# Substitutions in an antibody Fv against an actinomycete immunity protein 35 domain

The starting design was an antibody Fv modelled against an immunity protein 35 domain-containing protein from Actinomycetes, possibly just one domain of it.

Target sequence: MAITYEQARDRVVAELQPTWTNGTFCIDDRTIVENDDMYVFEVGAREYLKDRDPAFEIVGGVTVVFKEDGRVDSLPSVQVATDQSIQRRPNPRPTFG

Starting design: VH: QVQLQESGPGLVKPSETLSLTCTVSGFSVSGALWHWVRQAPGKGLEWLGVIYDKDKTEYNTPFTSRLTISVDTSKNQFSLKLSSVTAADTAVYYCARSGFFDVFHWGQGTLVTVSS VL: EIVLTQSPDFQSVTPKEKVTITCRASQSVELMLHWYQQKPDQSPKLLIKHIEYLESGIPSRFSGSGSGTDFTLTINSLEAEDAATYYCQQDQDIPFTFGQGTKLEIK

Predicted complex (target, then binder):
């Protein structure tokens, strides 16, 4: 059973927020990013994502949730950036703020 | 913090090879897409090419026969070579980083003049 | 290759007036359209990413709009420090491309 974007976002929060230590946990969900297999989430510190404080920049992989089983994982940023199947659309109800 | 610094000769003779290096600090050169962009005096920005995954390259069409971009992971650097230069290749050359969620983070730029 | 065409190439503008710069893509770039400001002897500075999202530290007088192939950068009350050249840029497809630039001067 495929999960919804909002269910996937809730899983990212549940998986990552409890152990988050670099600034304030934040998802910039102003765009919905997905392909047939997964949702892709921009996760980081609010101090960087909103305020652009470079001390809070997190470098590394991007957070994904697979649609088939809801598993949260991290993929290399370059792998996602070069995946032509990835599509973006505006999120009508973002939580970013 | 992540920094990008271009280096290389500021003067290159016509018909020779223009060679520049971008030194990356605060971030692994293996973790992003790395670009060269140039700007001739008084002109617009021109994307030259990108390297990612150490050796995968895409070059802008006019440069496919003259441009080589490469990575040196041991020095955390990436480089540009542009062969057979003319005065038209005089420009400020920028290196830049991008990623899936990152729009370009630019170096400071370095002027290269092609002149006899 | 996706060609970005800006309009106008140049504009001389009175302070406090509204400025509109357009960017037209030769094919859809979806949301992957960004705006930069460049002042003389400086690297380009990101103003707006993904059509409409204002970068931190950029004054609220700047805004972006559009979709697909037609995009607009707006400066709602021009200030003297806004004299610069403005570029749109797409990263939907490699090769990444820039518009030819729009130079704004203050009267």
């Amino acid at each position: 059973m495929a999960i919804t974007y909002e269910q996937a976002r809730d899983r990212v929060v549940a998986e990552l927020q409890p152990t988050w230590t670099n600034g304030t946990f934040c998802i910039d969900d102003r765009t919905i990013v997905e392909n047939d297999d997964m949702y892709v989430f921009e996760v980081g510190a609010r101090e960087y994502l909103k305020d652009r404080d470079p001390a809070f920049e997190i470098v590394g992989g991007v957070t994904v949730v697979f649609k088939e089983d809801g598993r949260v994982d991290s993929l290399p940023s370059v792998q996602v950036a070069t995946d032509q199947s990835i599509q973006r659309r505006p999120n009508p109800r973002p939580t970013f703020g | 913090q992540v920094q990008l610094q271009e280096s290389g000769p500021g003067l290159v003779k016509p018909s020779e090879t223009l060679s520049l290096t971008c030194t990356v600090s605060g971030f692994s050169v293996s973790g992003a897409l790395w670009h060269w962009v140039r700007q001739a005096p008084g002109k617009g920005l021109e994307w030259l090419g990108v390297i990612y995954d150490k050796d995968k390259t895409e070059y802008n069409t006019p440069f496919t026969s003259r441009l080589t971009i490469s990575v040196d992971t041991s020095k955390n650097q990436f480089s540009l070579k542009l062969s057979s230069v003319t005065a038209a290749d005089t420009a400020v050359y920028y290196c830049a980083r991008s990623g899936f969620f990152d729009v370009f983070h630019w170096g400071q730029g370095t002027l290269v003049t092609v002149s006899s | 290759e996706i060609v970005l065409t800006q309009s106008p190439d140049f504009q001389s503008v009175t302070p406090k007036e509204k400025v509109t710069i357009t960017c037209r893509a030769s094919q859809s770039v979806e949301l992957m359209l960004h705006w930069y400001q460049q002042k003389p002897d400086q690297s380009p500075k990101l103003l707006i990413k993904h059509i409409e999202y204002l970068e931190s530290g950029i004054p609220s007088r700047f805004s972006g709009s559009g979709s697909g192939t037609d995009f607009t950068l707006t400066i709602n009350s021009l200030e003297a420090e806004d004299a610069a050249t403005y570029y749109c840029q797409q990263d939907q497809d490699i090769p990444f491309t820039f518009g030819q630039g729009t130079k704004l001067e203050i009267k």

All structures and effects on binding were computed, not measured. Residues are numbered sequentially along each chain.

In CDR-H3, heavy-chain Phe100 and Phe101 lay on a largely hydrophobic surface including target Val40, Val62 and Val80, while heavy-chain Arg97 formed a salt bridge with target Glu57. CDR-L1 covered target Arg88 to Pro90, and CDR-L2 faced target Arg30 and Arg52.

## CDR-H3 and the light-chain loops

Heavy-chain F100V with light-chain Y53S ranked better than the start and became the incumbent, the design on which further mutants were built. Valine gave up the ring's contacts with target Val33, Val40 and Ile86, but kept Val80, Ala81 and a backbone hydrogen bond to Arg88. Serine only grazed target Arg30, whose hydrogen bond with the tyrosine gave way to one with the backbone of light-chain Leu54. Smaller side chains may have let the loops settle more comfortably.

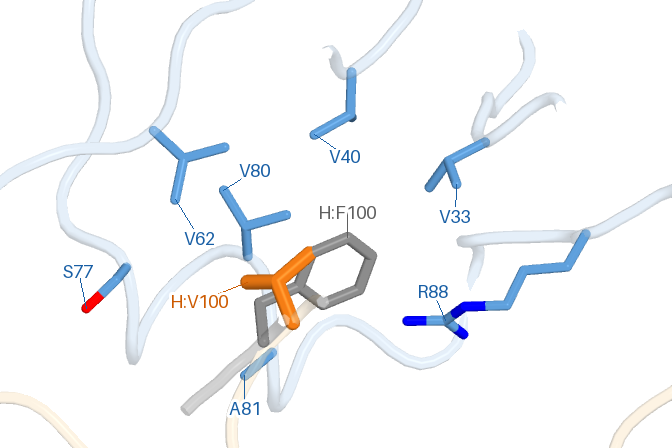
Heavy-chain F100V (old side chain gray, new orange) among target Val33, Val40, Ser77, Val80, Ala81 and Arg88 (blue). These views use one predicted model apiece and draw its polar contacts as dashes; some don't hold up in repeat predictions, and the text doesn't count them.

Combining heavy-chain G31V with light-chain S56E gave a mutant that ranked worse. Valine retained the backbone hydrogen bond to target Ser77 and reached Val59. Glutamate, however, lost serine's hydrogen bonds to the target backbone at Leu49 and Lys50, and its contact with Arg52, which probably outweighed that gain.

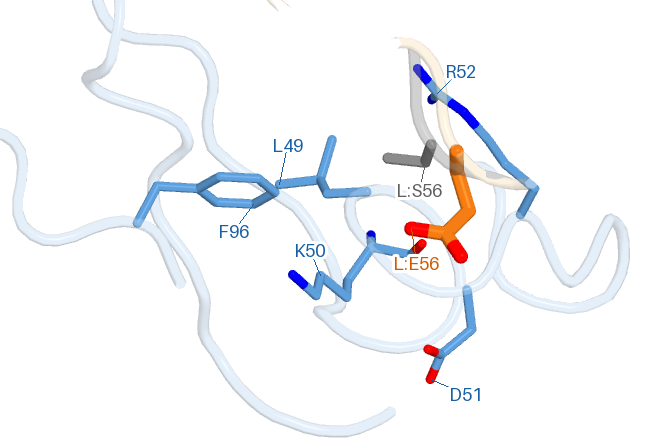
Light-chain S56E beside target Leu49, Lys50, Asp51 and Arg52.

Light-chain L31I/I51A/D93G ranked better and was carried forward. Isoleucine rested against target Arg88, Arg89 and Pro90 as leucine had, and the other two positions made no lasting contact before or after. The contacts did not explain the gain.

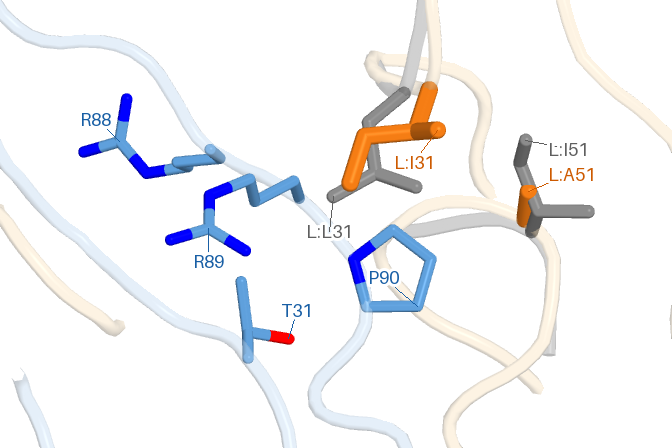
Light-chain L31I/I51A with target Thr31, Arg88, Arg89 and Pro90.

## CDR-H3 and the central hydrophobic surface

Heavy-chain F101N with light-chain S53D ranked far worse, and the mutant could not be placed reliably. The phenylalanine had covered target Val40, Phe41, Glu42 and Val62, whereas the serine had only brushed Arg30 and Thr31. A small polar amide on that surface was the likelier cause.

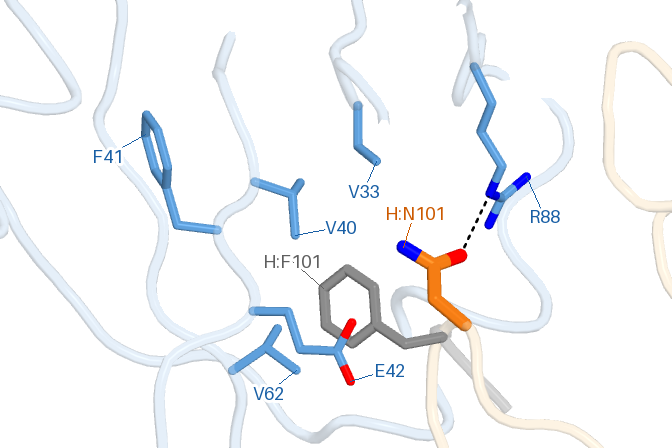
Heavy-chain F101N with target Val40, Phe41, Glu42 and Val62.

The mutant carrying heavy-chain G99Y/F101I and light-chain K49L also ranked far worse, with no dependable binding position. Removing the lysine might have eased repulsion from target Arg30 and Arg52, but CDR-H3 simultaneously lost its aromatic contact and a flexible glycine near target Ala81. These effects could not be separated.

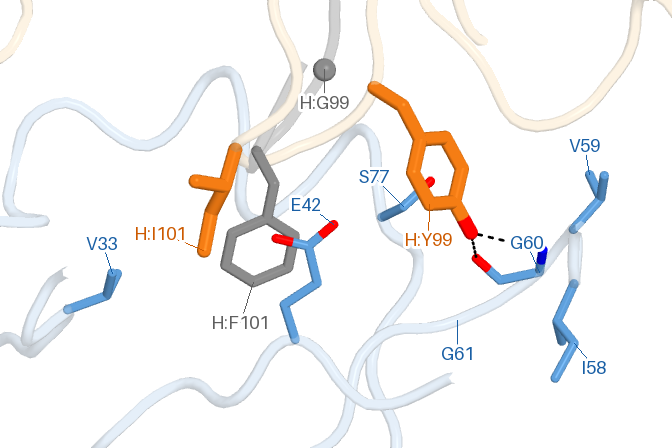
Heavy-chain G99Y/F101I with target Val33, Glu42, Val59 and Ser77.

With heavy-chain R97F/F101W, the design ranked far worse. Tryptophan preserved the contacts of the ring it replaced and added target Val33. Position 97 lost its salt bridge to target Glu57, the more plausible culprit, and heavy-chain Gln1 left target Pro54.

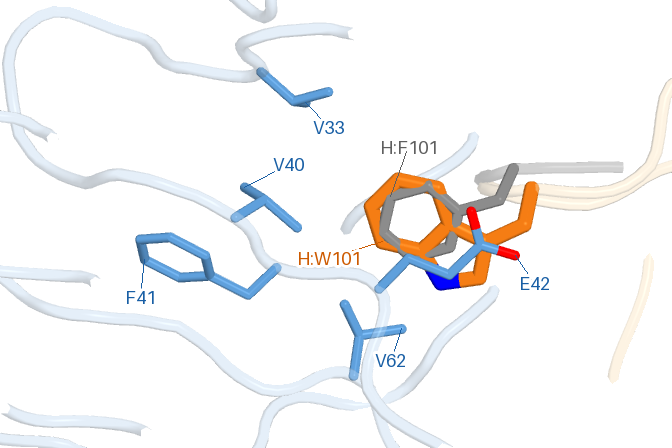
Heavy-chain F101W against target Val33, Val40, Phe41, Glu42 and Val62.

Heavy-chain R97K/G99Y ranked worse than the incumbent. Lysine kept the charge but scarcely reached target Glu57, suggesting that arginine's length and forked tip mattered. Tyrosine settled against target Ser77, which lost its contact with heavy-chain Val100.

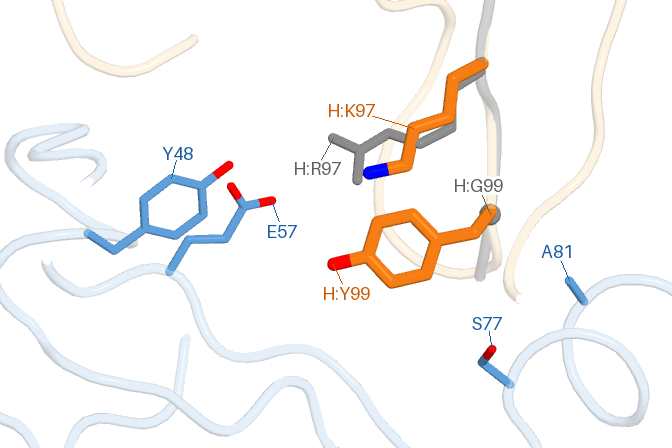
Heavy-chain R97K/G99Y near target Tyr48, Glu57, Ser77 and Ala81.

Heavy-chain D53I/V100W ranked far worse and left the complex's arrangement uncertain. The aspartate had hardly met target Val78, but the valine had nestled among target Val62, Ser77, Val80 and Ala81. That site had accommodated phenylalanine at the start; tryptophan may have been too large.

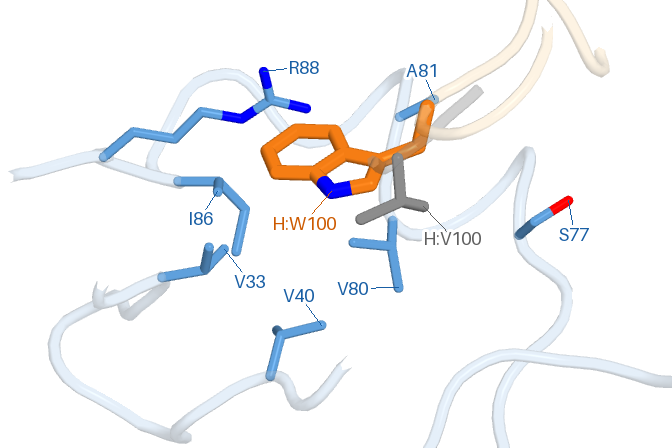
Heavy-chain V100W with target Ser77, Val80, Ala81, Ile86 and Arg88.

The heavy-chain R97Y/G99V/F101W mutant likewise ranked far worse. Tryptophan held the existing contacts and the new valine skimmed target Ser77, but tyrosine could not sustain the salt bridge to target Glu57. Heavy-chain Val100 also lost its backbone hydrogen bond to target Arg88. A new salt bridge from heavy-chain Asp102 to target Arg52 evidently did not compensate.

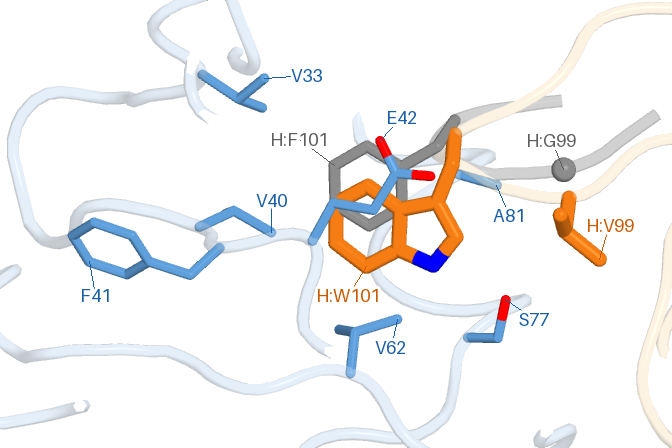
Heavy-chain G99V/F101W with target Val40, Phe41, Val62, Ser77 and Ala81.

Heavy-chain F27R/F101W ranked about level with the incumbent and was not kept. The new arginine stayed on target Val59 and took over the bridge to target Glu57 from heavy-chain Arg97, while tryptophan added target Val33. Tryptophan thus appeared tolerable, further implicating the missing bridge in the earlier F101W mutants.

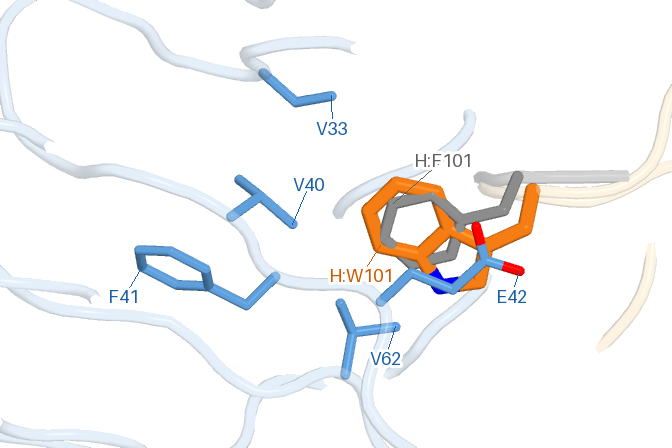
Heavy-chain F101W beside target Val33, Val40, Phe41, Glu42 and Val62.

## The flanking loops and CDR-H3

Pairing heavy-chain D53L with light-chain I31Y produced a mutant that ranked worse. Leucine made fuller contact with target Val78 than aspartate had, but tyrosine lost target Arg88 while keeping Arg89 and Pro90. The ring may have fitted this strand less well than isoleucine.

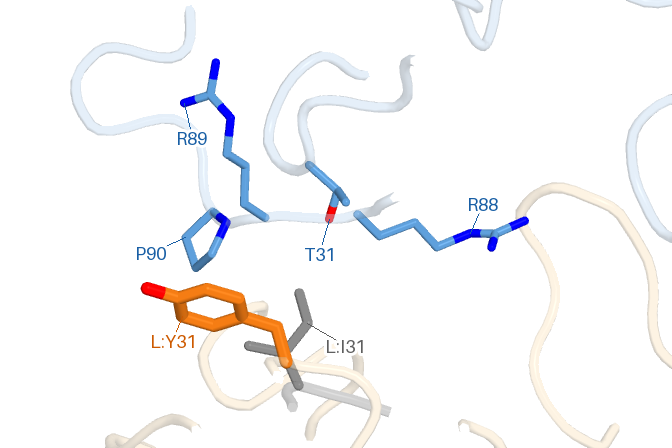
Light-chain I31Y near target Thr31, Arg88, Arg89 and Pro90.

Heavy-chain S28P with light-chain S53V ranked better and became the incumbent. Neither serine had engaged the target much, whereas proline lay against target Val59 and valine against target Arg30. Either added nonpolar contact could have helped, and proline may also have stiffened CDR-H1.

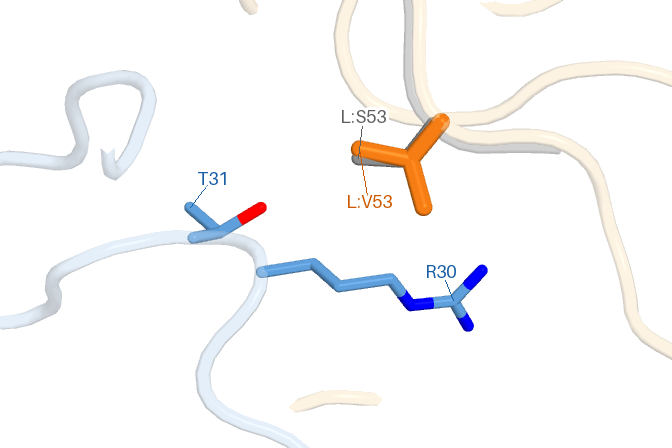
Light-chain S53V beside target Arg30 and Thr31.

With heavy-chain F101K and light-chain V53G, the design ranked far worse, and no trustworthy complex emerged. Lysine presumably brought a costly charge to the surface around target Val33, Val40 and Val62 where phenylalanine had sat. Glycine also removed the side chain that had met target Arg30.

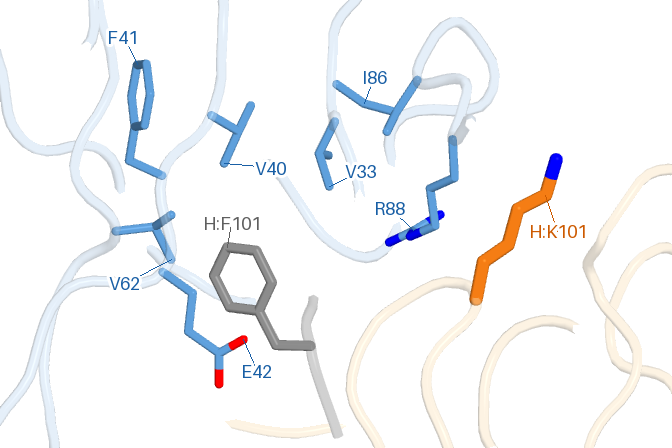
Heavy-chain F101K, overlaid on the incumbent's pose, with target Val33, Val40, Glu42 and Val62.

Heavy-chain G31S/Y52A ranked about the same, so the incumbent stood. Serine preserved the backbone hydrogen bond to target Ser77, while alanine surrendered most of tyrosine's contact with target Val78 and Thr82. A new contact between heavy-chain Leu33 and target Ala81 may have offset this, although heavy-chain Val100 left target Ser77 and heavy-chain Asp102 approached the like-charged target Glu42.

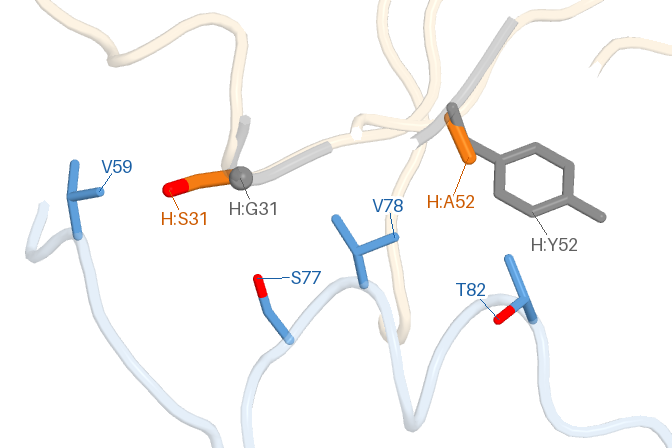
Heavy-chain G31S/Y52A with target Val59, Ser77, Val78 and Thr82.

Heavy-chain G31S with light-chain I31Q ranked worse. Serine again kept the backbone bond, but glutamine held only target Pro90, losing Arg88 and Arg89. As with tyrosine here, reduced coverage of the strand was the probable cost.

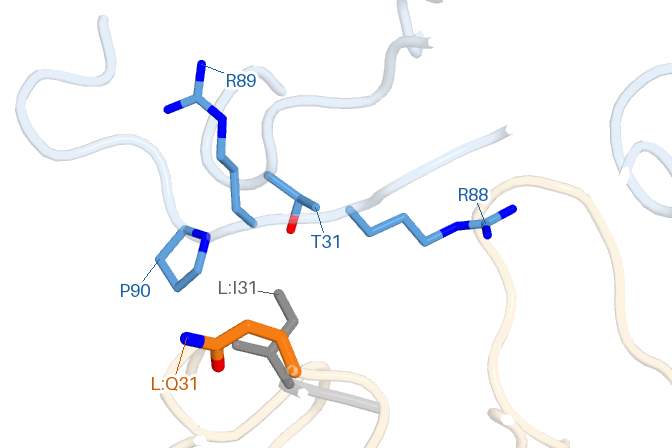
Light-chain I31Q beside target Arg88, Arg89 and Pro90.

The mutant with heavy-chain V103P and light-chain M32D ranked better and was retained. Position 103 made no persistent contact as either residue, and aspartate touched target Arg88 less than methionine had, despite its complementary charge. Heavy-chain Phe27 gained contact with target Glu57, and heavy-chain Asp102 formed a salt bridge with target Arg52 while nearing Glu42. Proline may have repositioned its neighbour, but neither substitution was tested alone.

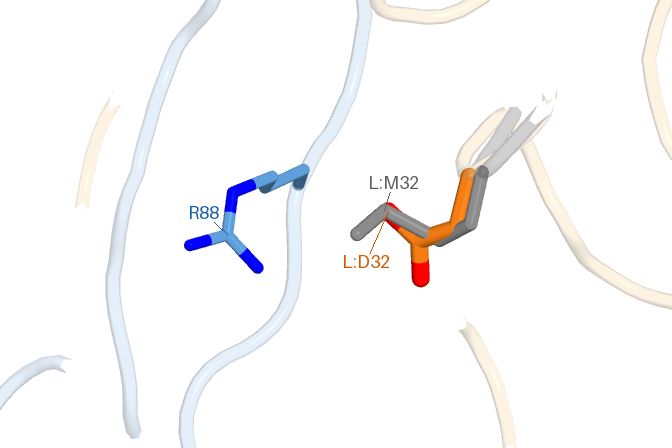
Light-chain M32D next to target Arg88.

## The whole interface

The best design carried heavy-chain S28P/F100V/V103P and light-chain L31I/M32D/I51A/Y53V/D93G. It ranked far better than the start, and its interface was predicted with confidence.

Final design: VH: QVQLQESGPGLVKPSETLSLTCTVSGFPVSGALWHWVRQAPGKGLEWLGVIYDKDKTEYNTPFTSRLTISVDTSKNQFSLKLSSVTAADTAVYYCARSGVFDPFHWGQGTLVTVSS VL: EIVLTQSPDFQSVTPKEKVTITCRASQSVEIDLHWYQQKPDQSPKLLIKHAEVLESGIPSRFSGSGSGTDFTLTINSLEAEDAATYYCQQDQGIPFTFGQGTKLEIK

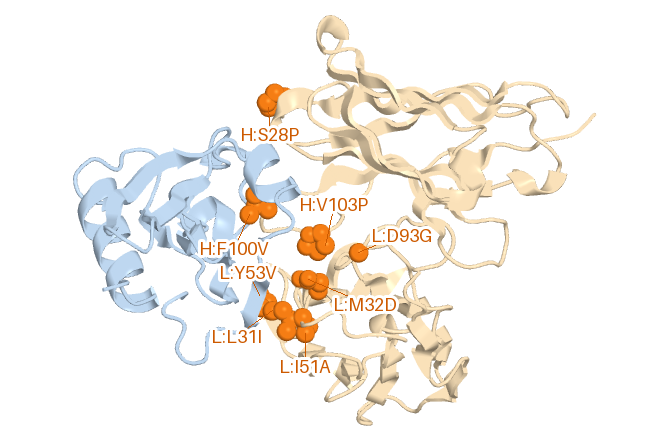
The final complex, with the target pale blue, the binder pale orange and side chains differing from the start as orange spheres.

In the heavy chain, the predictions favored an aromatic residue at 101 over target Val40 and Val62, a compact valine at 100 with its backbone bonded to target Arg88, and an arginine, normally at 97, bridging to target Glu57. Prolines at 28 and 103 accompanied gains.

In the light chain, they favored a branched aliphatic residue at 31 along target Arg88 to Pro90, valine at 53 against target Arg30, and serine at 56 bonded to the target backbone. Glu55 of this chain remained paired with target Arg52.

Although substitutions always came in groups, the predictions argued against polar or charged residues at heavy-chain 101, tryptophan at heavy-chain 100, tyrosine or glutamine at light-chain 31, glutamate at light-chain 56, and leaving target Glu57 without a salt bridge.